# Nanobody mutants against a Sphingomonadales DUF4177 domain-containing protein

The target, a DUF4177 domain-containing protein from Sphingomonadales: MSAGKEFLAWDYHFASEGHSVPSPEFLRTKLTEFYEQGWSLVSAVPYTERGQEGFTTGIMHYLDRVIRP

The starting nanobody, numbered sequentially like the target: QVQLVESGGGLVQAGGSLRLSCVVSGSDFSSYEYGWYRQAPGKQRELVAAILTTGRPFYVDSVKGRFTISKDNAKKTVYLQMNSLKPEDTADYFCNLQDPYSSSRSVWGQGTQVTVSS

Predicted structure:
């Protein structure tokens, strides 16, 4: 196990906010907030919910940070 | 059960001001993010402003400098101060509560109408 790290998954499901009009500026604001809390982005994976084929419906963000002594 | 109740909408002349309120019940108020969205007839609902759990605000470009989002944890209330209103601000305004880790878990109010006459 990786000593001294913790992990977070942030689900940005922008399709639930209407016709999938994501806000890039809101995304930047959220990532800045996570960064200021000590998180680093590890991976961001776009996804499509079943039944919504042909459309990206969200972005799953995986973050980690060092556990502070 | 979580409920959001908006108020403060109405008819106002261009250049005027309104303050919207969103009273939240049935939740741990400080654990969530809150947003104001608006929807004009025949248009998609769009984010206007949001306030993160830390109090960090976010605004879309069309309202920066005119609108201010804030919250009062003691009153479990989210506010949108709207100044220098324009006819294009006319819409139904909706309060939204979102889990800071998943926007797919959100709650909406019923909305309050804002009409800005020229």
């Amino acid at each position: 196990m990786s000593a001294g790290k913790e992990f977070l998954a942030w689900d940005y499901h922008f399709a639930s906010e209407g016709h999938s009009v994501p806000s890039p500026e809101f995304l930047r604001t959220k990532l800045t907030e996570f960064y200021e809390q000590g998180w680093s982005l590890v991976s961001a994976v776009p996804y499509t919910e079943r039944g919504q084929e042909g459309f990206t419906t969200g972005i799953m963000h995986y973050l980690d940070r060092v556990i502070r002594p | 059960q979580v409920q959001l109740v908006e108020s403060g909408g109405g008819l106002v002349q261009a250049g005027g001001s309104l303050r919207l309120s969103c009273v939240v019940s049935g939740s741990d108020f400080s654990s969530y993010e809150y947003g104001w969205y608006r929807q004009a007839p025949g248009k998609q609902r769009e984010l206007v402003a949001a306030i993160l759990t830390t109090g960090r605000p976010f605004y879309v470009d069309s309202v920066k400098g005119r609108f201010t989002i804030s919250k009062d944890n003691a009153k479990k209330t989210v506010y949108l101060q709207m100044n220098s209103l324009k006819p294009e601000d006319t819409a139904d305004y909706f309060c939204n509560l979102q889990d800071p880790y998943s926007s797919s878990r959100s709650v909406w109010g019923q909305g309050t109408q804002v009409t800005v006459s020229s």

All structures and effects on binding here are a model's plausible estimates, not measurements.

## L52I/F58Y/Y101P

Is predicted binding increased, decreased or unchanged by L52I/F58Y/Y101P? Greatly decreased from the starting design, and the mutant cannot be placed reliably. Originally, the binder's L52 and F58 rest on the target helix around F26, while its Y101 meets target L8 and F34 and pairs backbones with D11. Proline lacks both the aromatic ring and a backbone NH, so it may disrupt that pairing, though the other swaps could contribute.

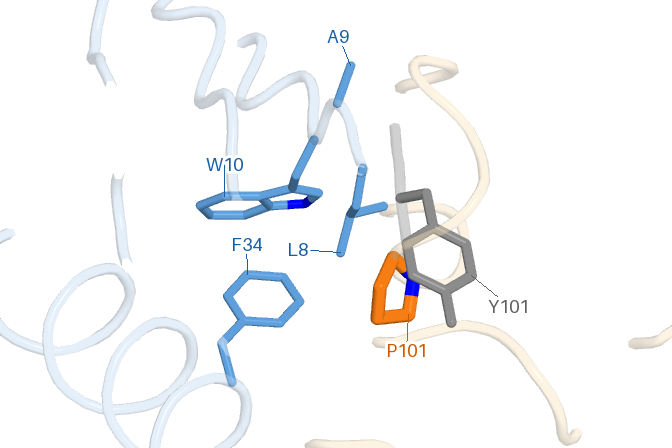
Y101P near target L8, W10 and F34, with the old side chain gray, the new one orange and target residues blue. In every panel, a dashed line is a polar contact in that particular model; only those that persist from model to model count as bonds in the text.

## F58Y/S102K

Does F58Y/S102K improve predicted recognition of the target? No, recognition worsens, and the pose is uncertain. The binder's F58 lies against target E25, F26 and T29, where tyrosine would add a polar hydroxyl. Its S102 hydrogen-bonds to target D11. Lysine complements that acid in charge but may be too long to replace serine.

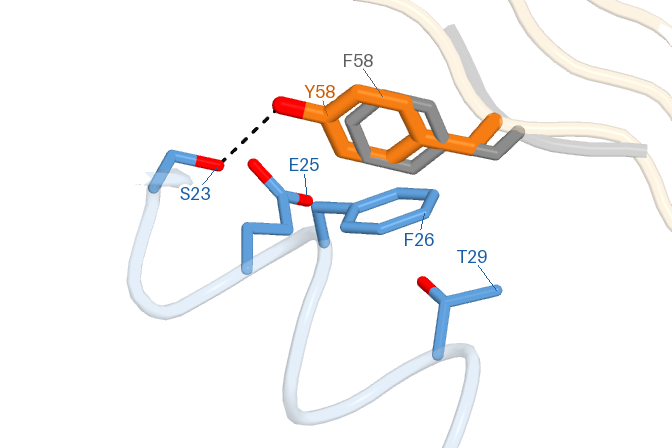
F58Y beside target E25, F26 and T29.

## E33Q/P100F/S103Y

How does E33Q/P100F/S103Y affect the computed favourability of binding? It falls sharply, with no dependable pose. Glutamine removes the charge behind the salt bridge from binder E33 to target K30. Large rings also replace P100, whose backbone bonds to K30, and S103, which bonds to the target backbone at D11 and H13. Lost attraction and crowding are both plausible.

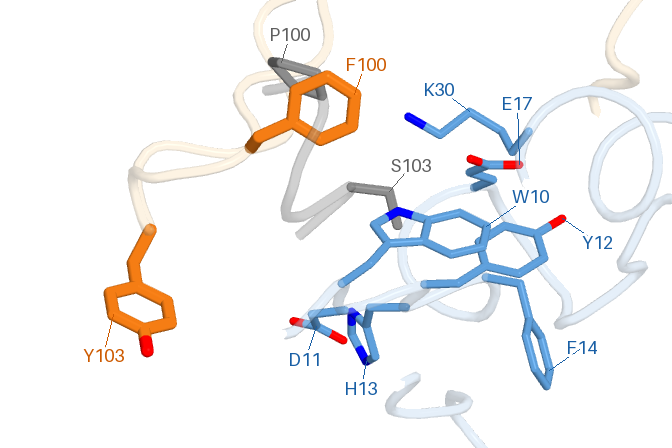
P100F/S103Y overlaid on the earlier pose, near target D11, H13 and K30.

## P57I/Y101R/S103R

Could P57I/Y101R/S103R boost binding? No, it is predicted to weaken binding greatly, and no clear pose emerges. The binder's P57 has no steady contact to lose, but Y101 and S103, in the CDR3 loop, both pair backbones with target D11. Long, charged arginines may suit neither that close approach nor the hydrophobic patch at target L8 and F34.

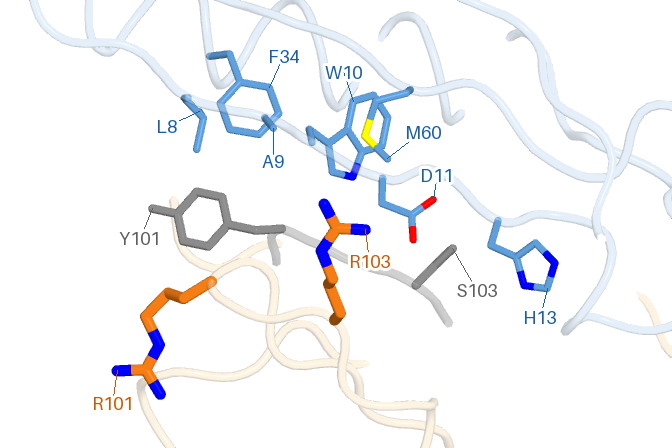
Y101R/S103R overlaid on the earlier pose, near target L8, D11, H13 and F34.

## L52V/F58A/Y59F

Does L52V/F58A/Y59F help or hurt in the prediction? It helps, and this mutant becomes the best design so far. In the binder's CDR2 loop, V52 keeps leucine's contact with target E33 but loses F26 and K30. A58 retains only T29, and F59 now grazes E25. In the framework, binder L47 gains target S23, while binder K64 nears the like-charged target R28.

Smaller side chains may let the loop settle against the helix, but the contacts do not clearly explain the gain.

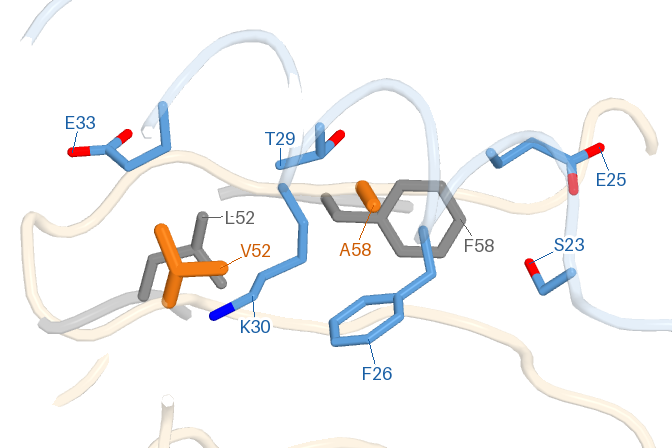
L52V/F58A beside target F26, T29, K30 and E33.

## A58T/P100D/S104T

Does A58T/P100D/S104T raise, lower or preserve predicted binding? It lowers it greatly against the new best design, leaving the pose unresolved. Threonines add branching where binder A58 meets target T29 and binder S104 meets target H13. Aspartate could attract target K30, but the existing bond comes from the backbone of P100, whose rigid ring may hold it in position.

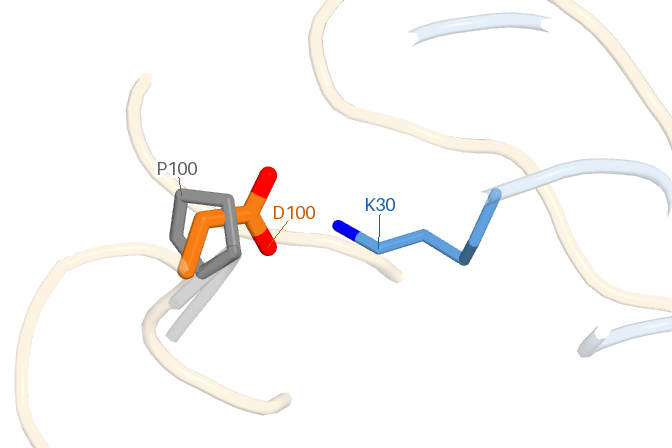
P100D overlaid on the earlier pose, beside target K30.

## T54K/P100D/S103L

Is the target expected to be recognized better with T54K/P100D/S103L? No, far worse, and the binder finds no convincing position. Lysine removes the hydroxyl of binder T54, which hydrogen-bonds to target E33. Proline 100 is lost again, and leucine replaces the small, polar S103 beside the target backbone at H13. Any of these could be responsible.

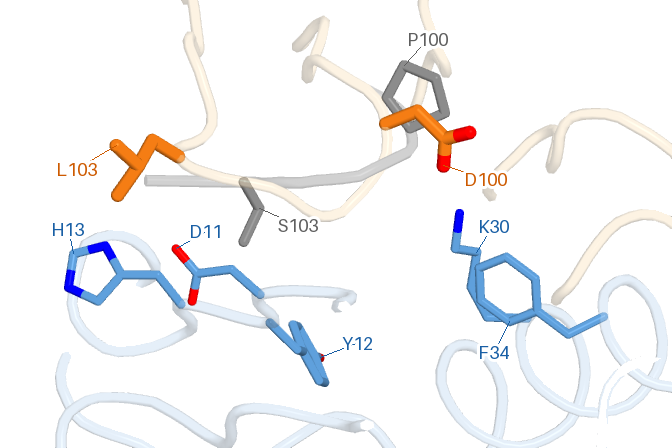
P100D/S103L overlaid on the earlier pose, near target D11, H13 and K30.

## T54K/R56W/S104N

What does T54K/R56W/S104N do to the modelled favourability of binding? It drops steeply, and no pose is trustworthy. The binder's R56 forms salt bridges with target E33 and E36, which tryptophan cannot make. Lysine at 54 offers a positive charge nearby, apparently without compensating. Asparagine also enlarges binder position 104 beside target H13, so the cause remains open.

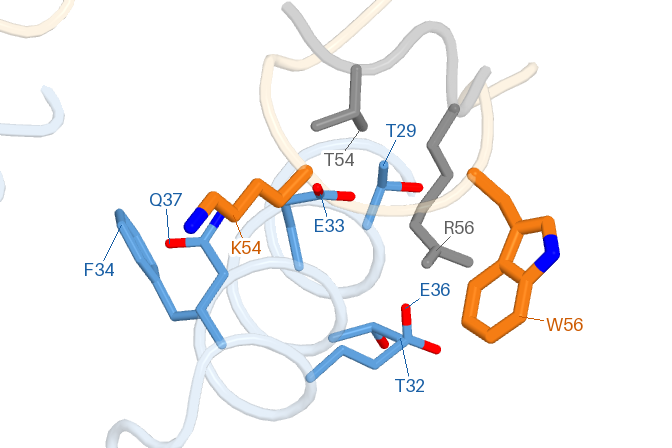
T54K/R56W overlaid on the earlier pose, near target T29, E33 and E36.

## E33S/P57L/P100L

Might E33S/P57L/P100L strengthen binding? No, predicted binding is much weaker, without a settled pose. The binder's E33 and P100 both engage target K30, so the swaps may undermine a salt bridge and a backbone bond together. P57 only brushes target T29, but losing this proline could loosen CDR2.

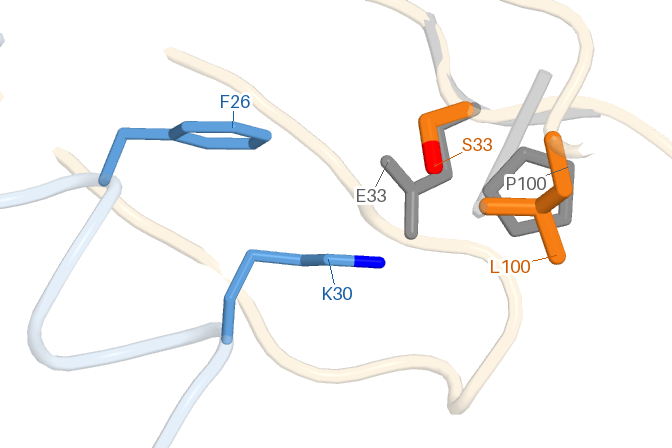
E33S/P100L overlaid on the earlier pose, near target F26 and K30.

## E33D/R56L/S106Q

Is E33D/R56L/S106Q predicted to help or hurt? It helps, and these swaps are carried forward. The binder's D33 keeps the salt bridge to target K30, although it sits near the like-charged target E33. L56 gives up arginine's salt bridges and T29 contact to lie against target T32 and E33, while Q106 lightly reaches target S16.

Elsewhere, binder R45 gains a salt bridge to target E17, and binder V52 adds contacts with T29 and K30. Closer packing along the helix may offset the lost arginine, though no swap is tested alone.

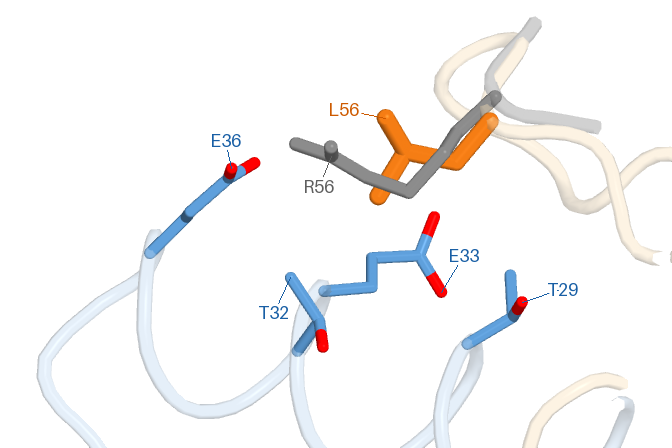
R56L beside target T29, T32, E33 and E36.

## D33I/L56M/P57Y

Does computed binding rise, fall or hold with D33I/L56M/P57Y? It falls far below the updated best design, with no reliable pose. Isoleucine at binder position 33 cannot form a salt bridge with target K30. Methionine puts a more flexible chain against target T32 and E33, and tyrosine replaces P57, whose backbone by now hydrogen-bonds to target T29. Both charge pairing and loop shape may suffer.

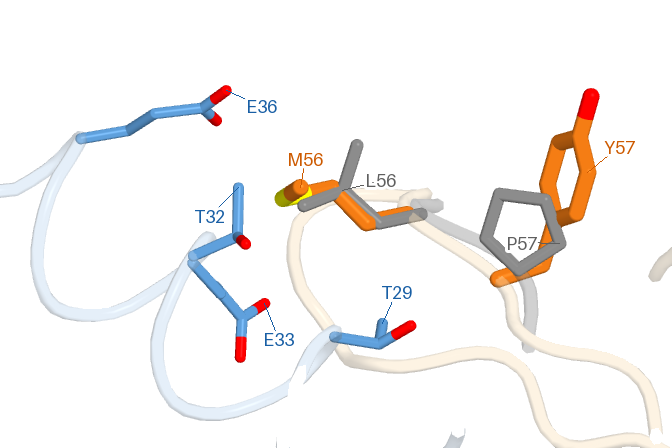
L56M/P57Y overlaid on the earlier pose, near target T29, T32 and E33.

## S102T/S104V

Does S102T/S104V give better modelled recognition? No, recognition declines. In the best design so far, both binder serines hydrogen-bond to target D11. T102 only skims target W10 and D11, while V104 keeps the H13 contact but has no hydroxyl to offer. The salt bridge from binder R45 to target E17 also disappears. The lost bonds suggest that D11 favors small, well-placed donors.

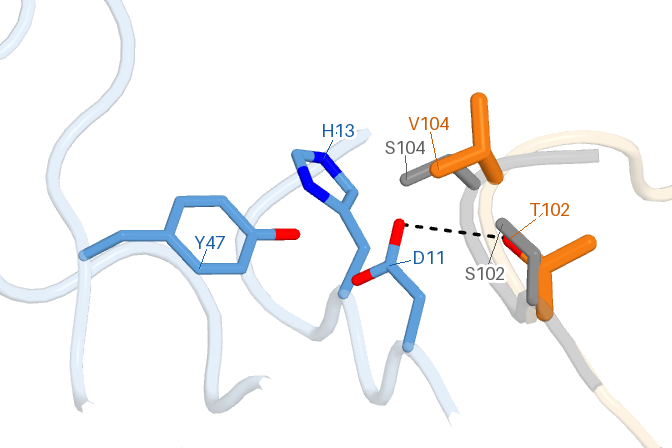
S102T/S104V near target D11, H13 and Y47.

## A58F/F59Y/D99G

How favourable is predicted binding after A58F/F59Y/D99G? Much less favourable, and the placement is doubtful. Binder positions 58 and 59 regain their starting residues, returning a large ring where A58 meets target E25 and T29. That ring is accommodated in the starting design, so bulk alone is an incomplete explanation. The binder's D99 has no steady target contact, but glycine could make CDR3 too flexible.

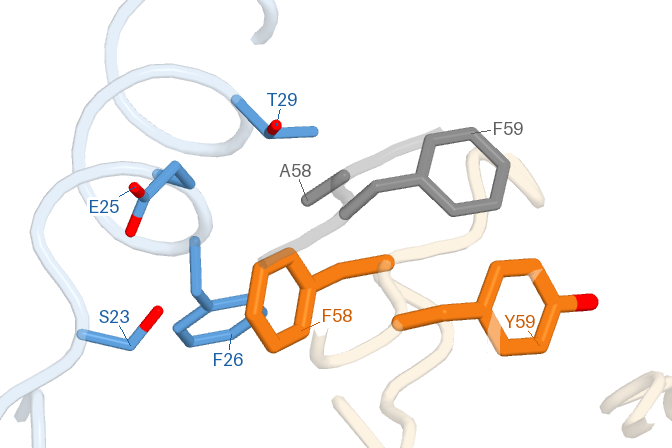
A58F/F59Y beside target E25, F26 and T29.

## D33A/F59Y/Q106K

Could D33A/F59Y/Q106K tighten the interaction? No, it is expected to weaken it greatly, and the pose cannot be pinned down. The binder's F59 and Q106 make only glancing contacts, with target E25 and S16 respectively. Alanine removes the acid that pairs with target K30, which seems the likeliest cost.

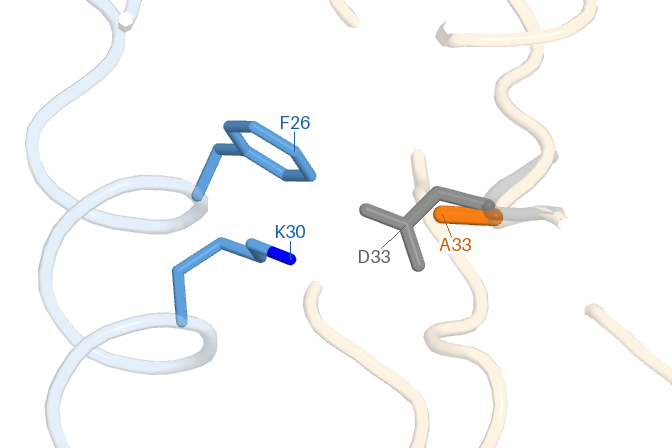
D33A overlaid on the earlier pose, near target F26 and K30.

## D33R/S102N/S103T

Does the model suggest that D33R/S102N/S103T helps or hurts? It hurts badly, yielding no credible pose. Arginine at binder position 33 would face target K30 with a like charge. Asparagine lengthens the side chain that bonds to target D11, and threonine adds a methyl group near the target backbone at H13. Repulsion is plausible, but the effects cannot be separated here.

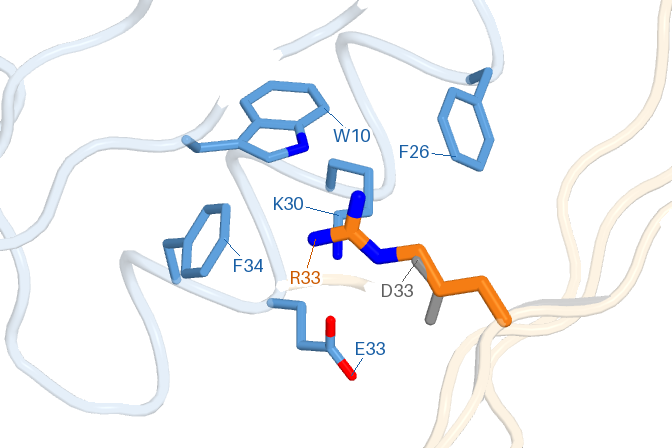
D33R overlaid on the earlier pose, near target F26, K30 and E33.

## T54S/S103T

Is predicted binding stronger, weaker or the same with T54S/S103T? Stronger, making this the best design so far. The binder's S54 preserves threonine's hydrogen bonds and packing with target E33. T103 keeps the bonds to the target backbone at D11 and H13 and adds contact with Y12. Binder S104 trades packing against H13 for a hydrogen bond to it, while binder L47 loses target S23.

Threonine's extra methyl may fill space beside Y12, though T54S could share the credit. S103T by itself is therefore unlikely to explain the previous mutant's decline.

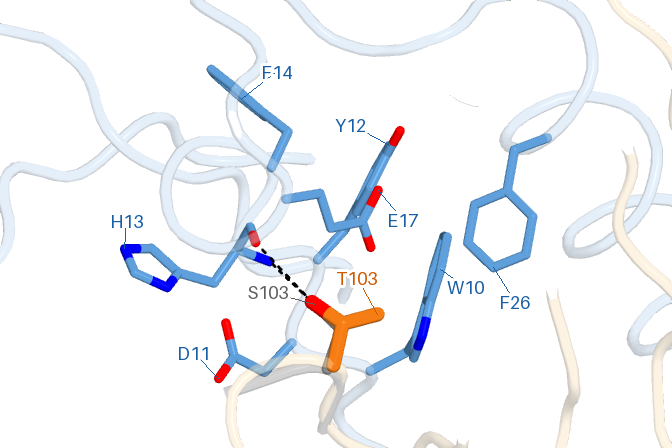
S103T beside target D11, Y12 and H13.

## V52F/S104Q

Does V52F/S104Q enhance predicted recognition? No, it worsens, despite new contacts. The binder's F52 adds target F26 to valine's T29, K30 and E33. Q104 keeps the bond to target D11 and gains one to Y47, but now only rests against H13. Binder T103 also reaches F26.

However, binder L56 loses target T32, and the hydrogen bonds from binder P57 to T29 and binder Q106 to S16 disappear. The larger side chains may shift their neighbours out of position.

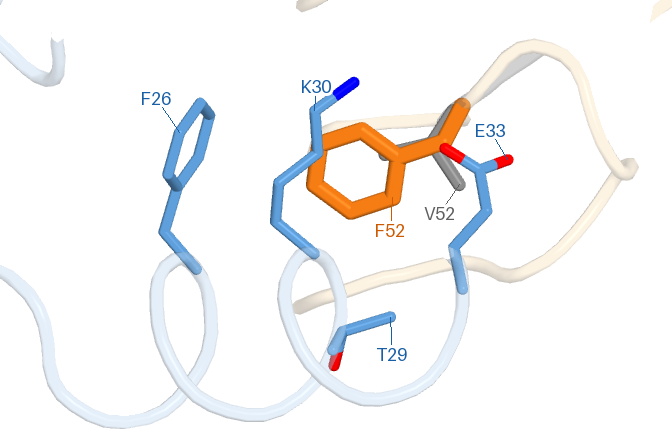
V52F beside target F26, T29, K30 and E33.

## What this target wants from a binder

The overall best design carries E33D/L52V/T54S/R56L/F58A/Y59F/S103T/S106Q. It is predicted to bind far better than the start, with a moderately confident interface.

Its sequence: QVQLVESGGGLVQAGGSLRLSCVVSGSDFSSYDYGWYRQAPGKQRELVAAIVTSGLPAFVDSVKGRFTISKDNAKKTVYLQMNSLKPEDTADYFCNLQDPYSTSRQVWGQGTQVTVSS

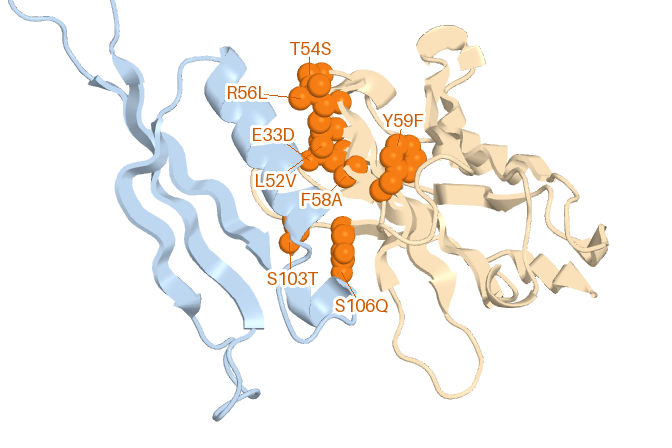
The whole final complex, with the target pale blue, the binder pale orange and side chains that differ from the start as orange spheres.

Because every mutant combines swaps, these preferences are inferences. Along the target strand around D11, the predictions favor keeping the binder's backbone pairing, with aromatic Y101 against target L8 and F34 and small hydroxyl side chains at binder positions 102 to 104. Serine suits 102 and 104, and threonine suits 103. Nearby, binder Q106 hydrogen-bonds to target S16, and binder Y37 and Q98 to target E17.

At target K30, the predictions favor an acid at binder position 33 and proline at 100. Along the same helix, they favor modest nonpolar side chains at binder positions 52, 56 and 58, proline at 57, and hydroxyls at 53 and 54 for target E33. Binder L47 and A50 cover target F26.

The changes to avoid are those that recur in mutants with poorer predictions: removing the binder's acid at 33, replacing P57, P100 or Y101, and putting long or bulky side chains at 54 or 102 to 104. Extra contacts alone do not guarantee better predicted binding.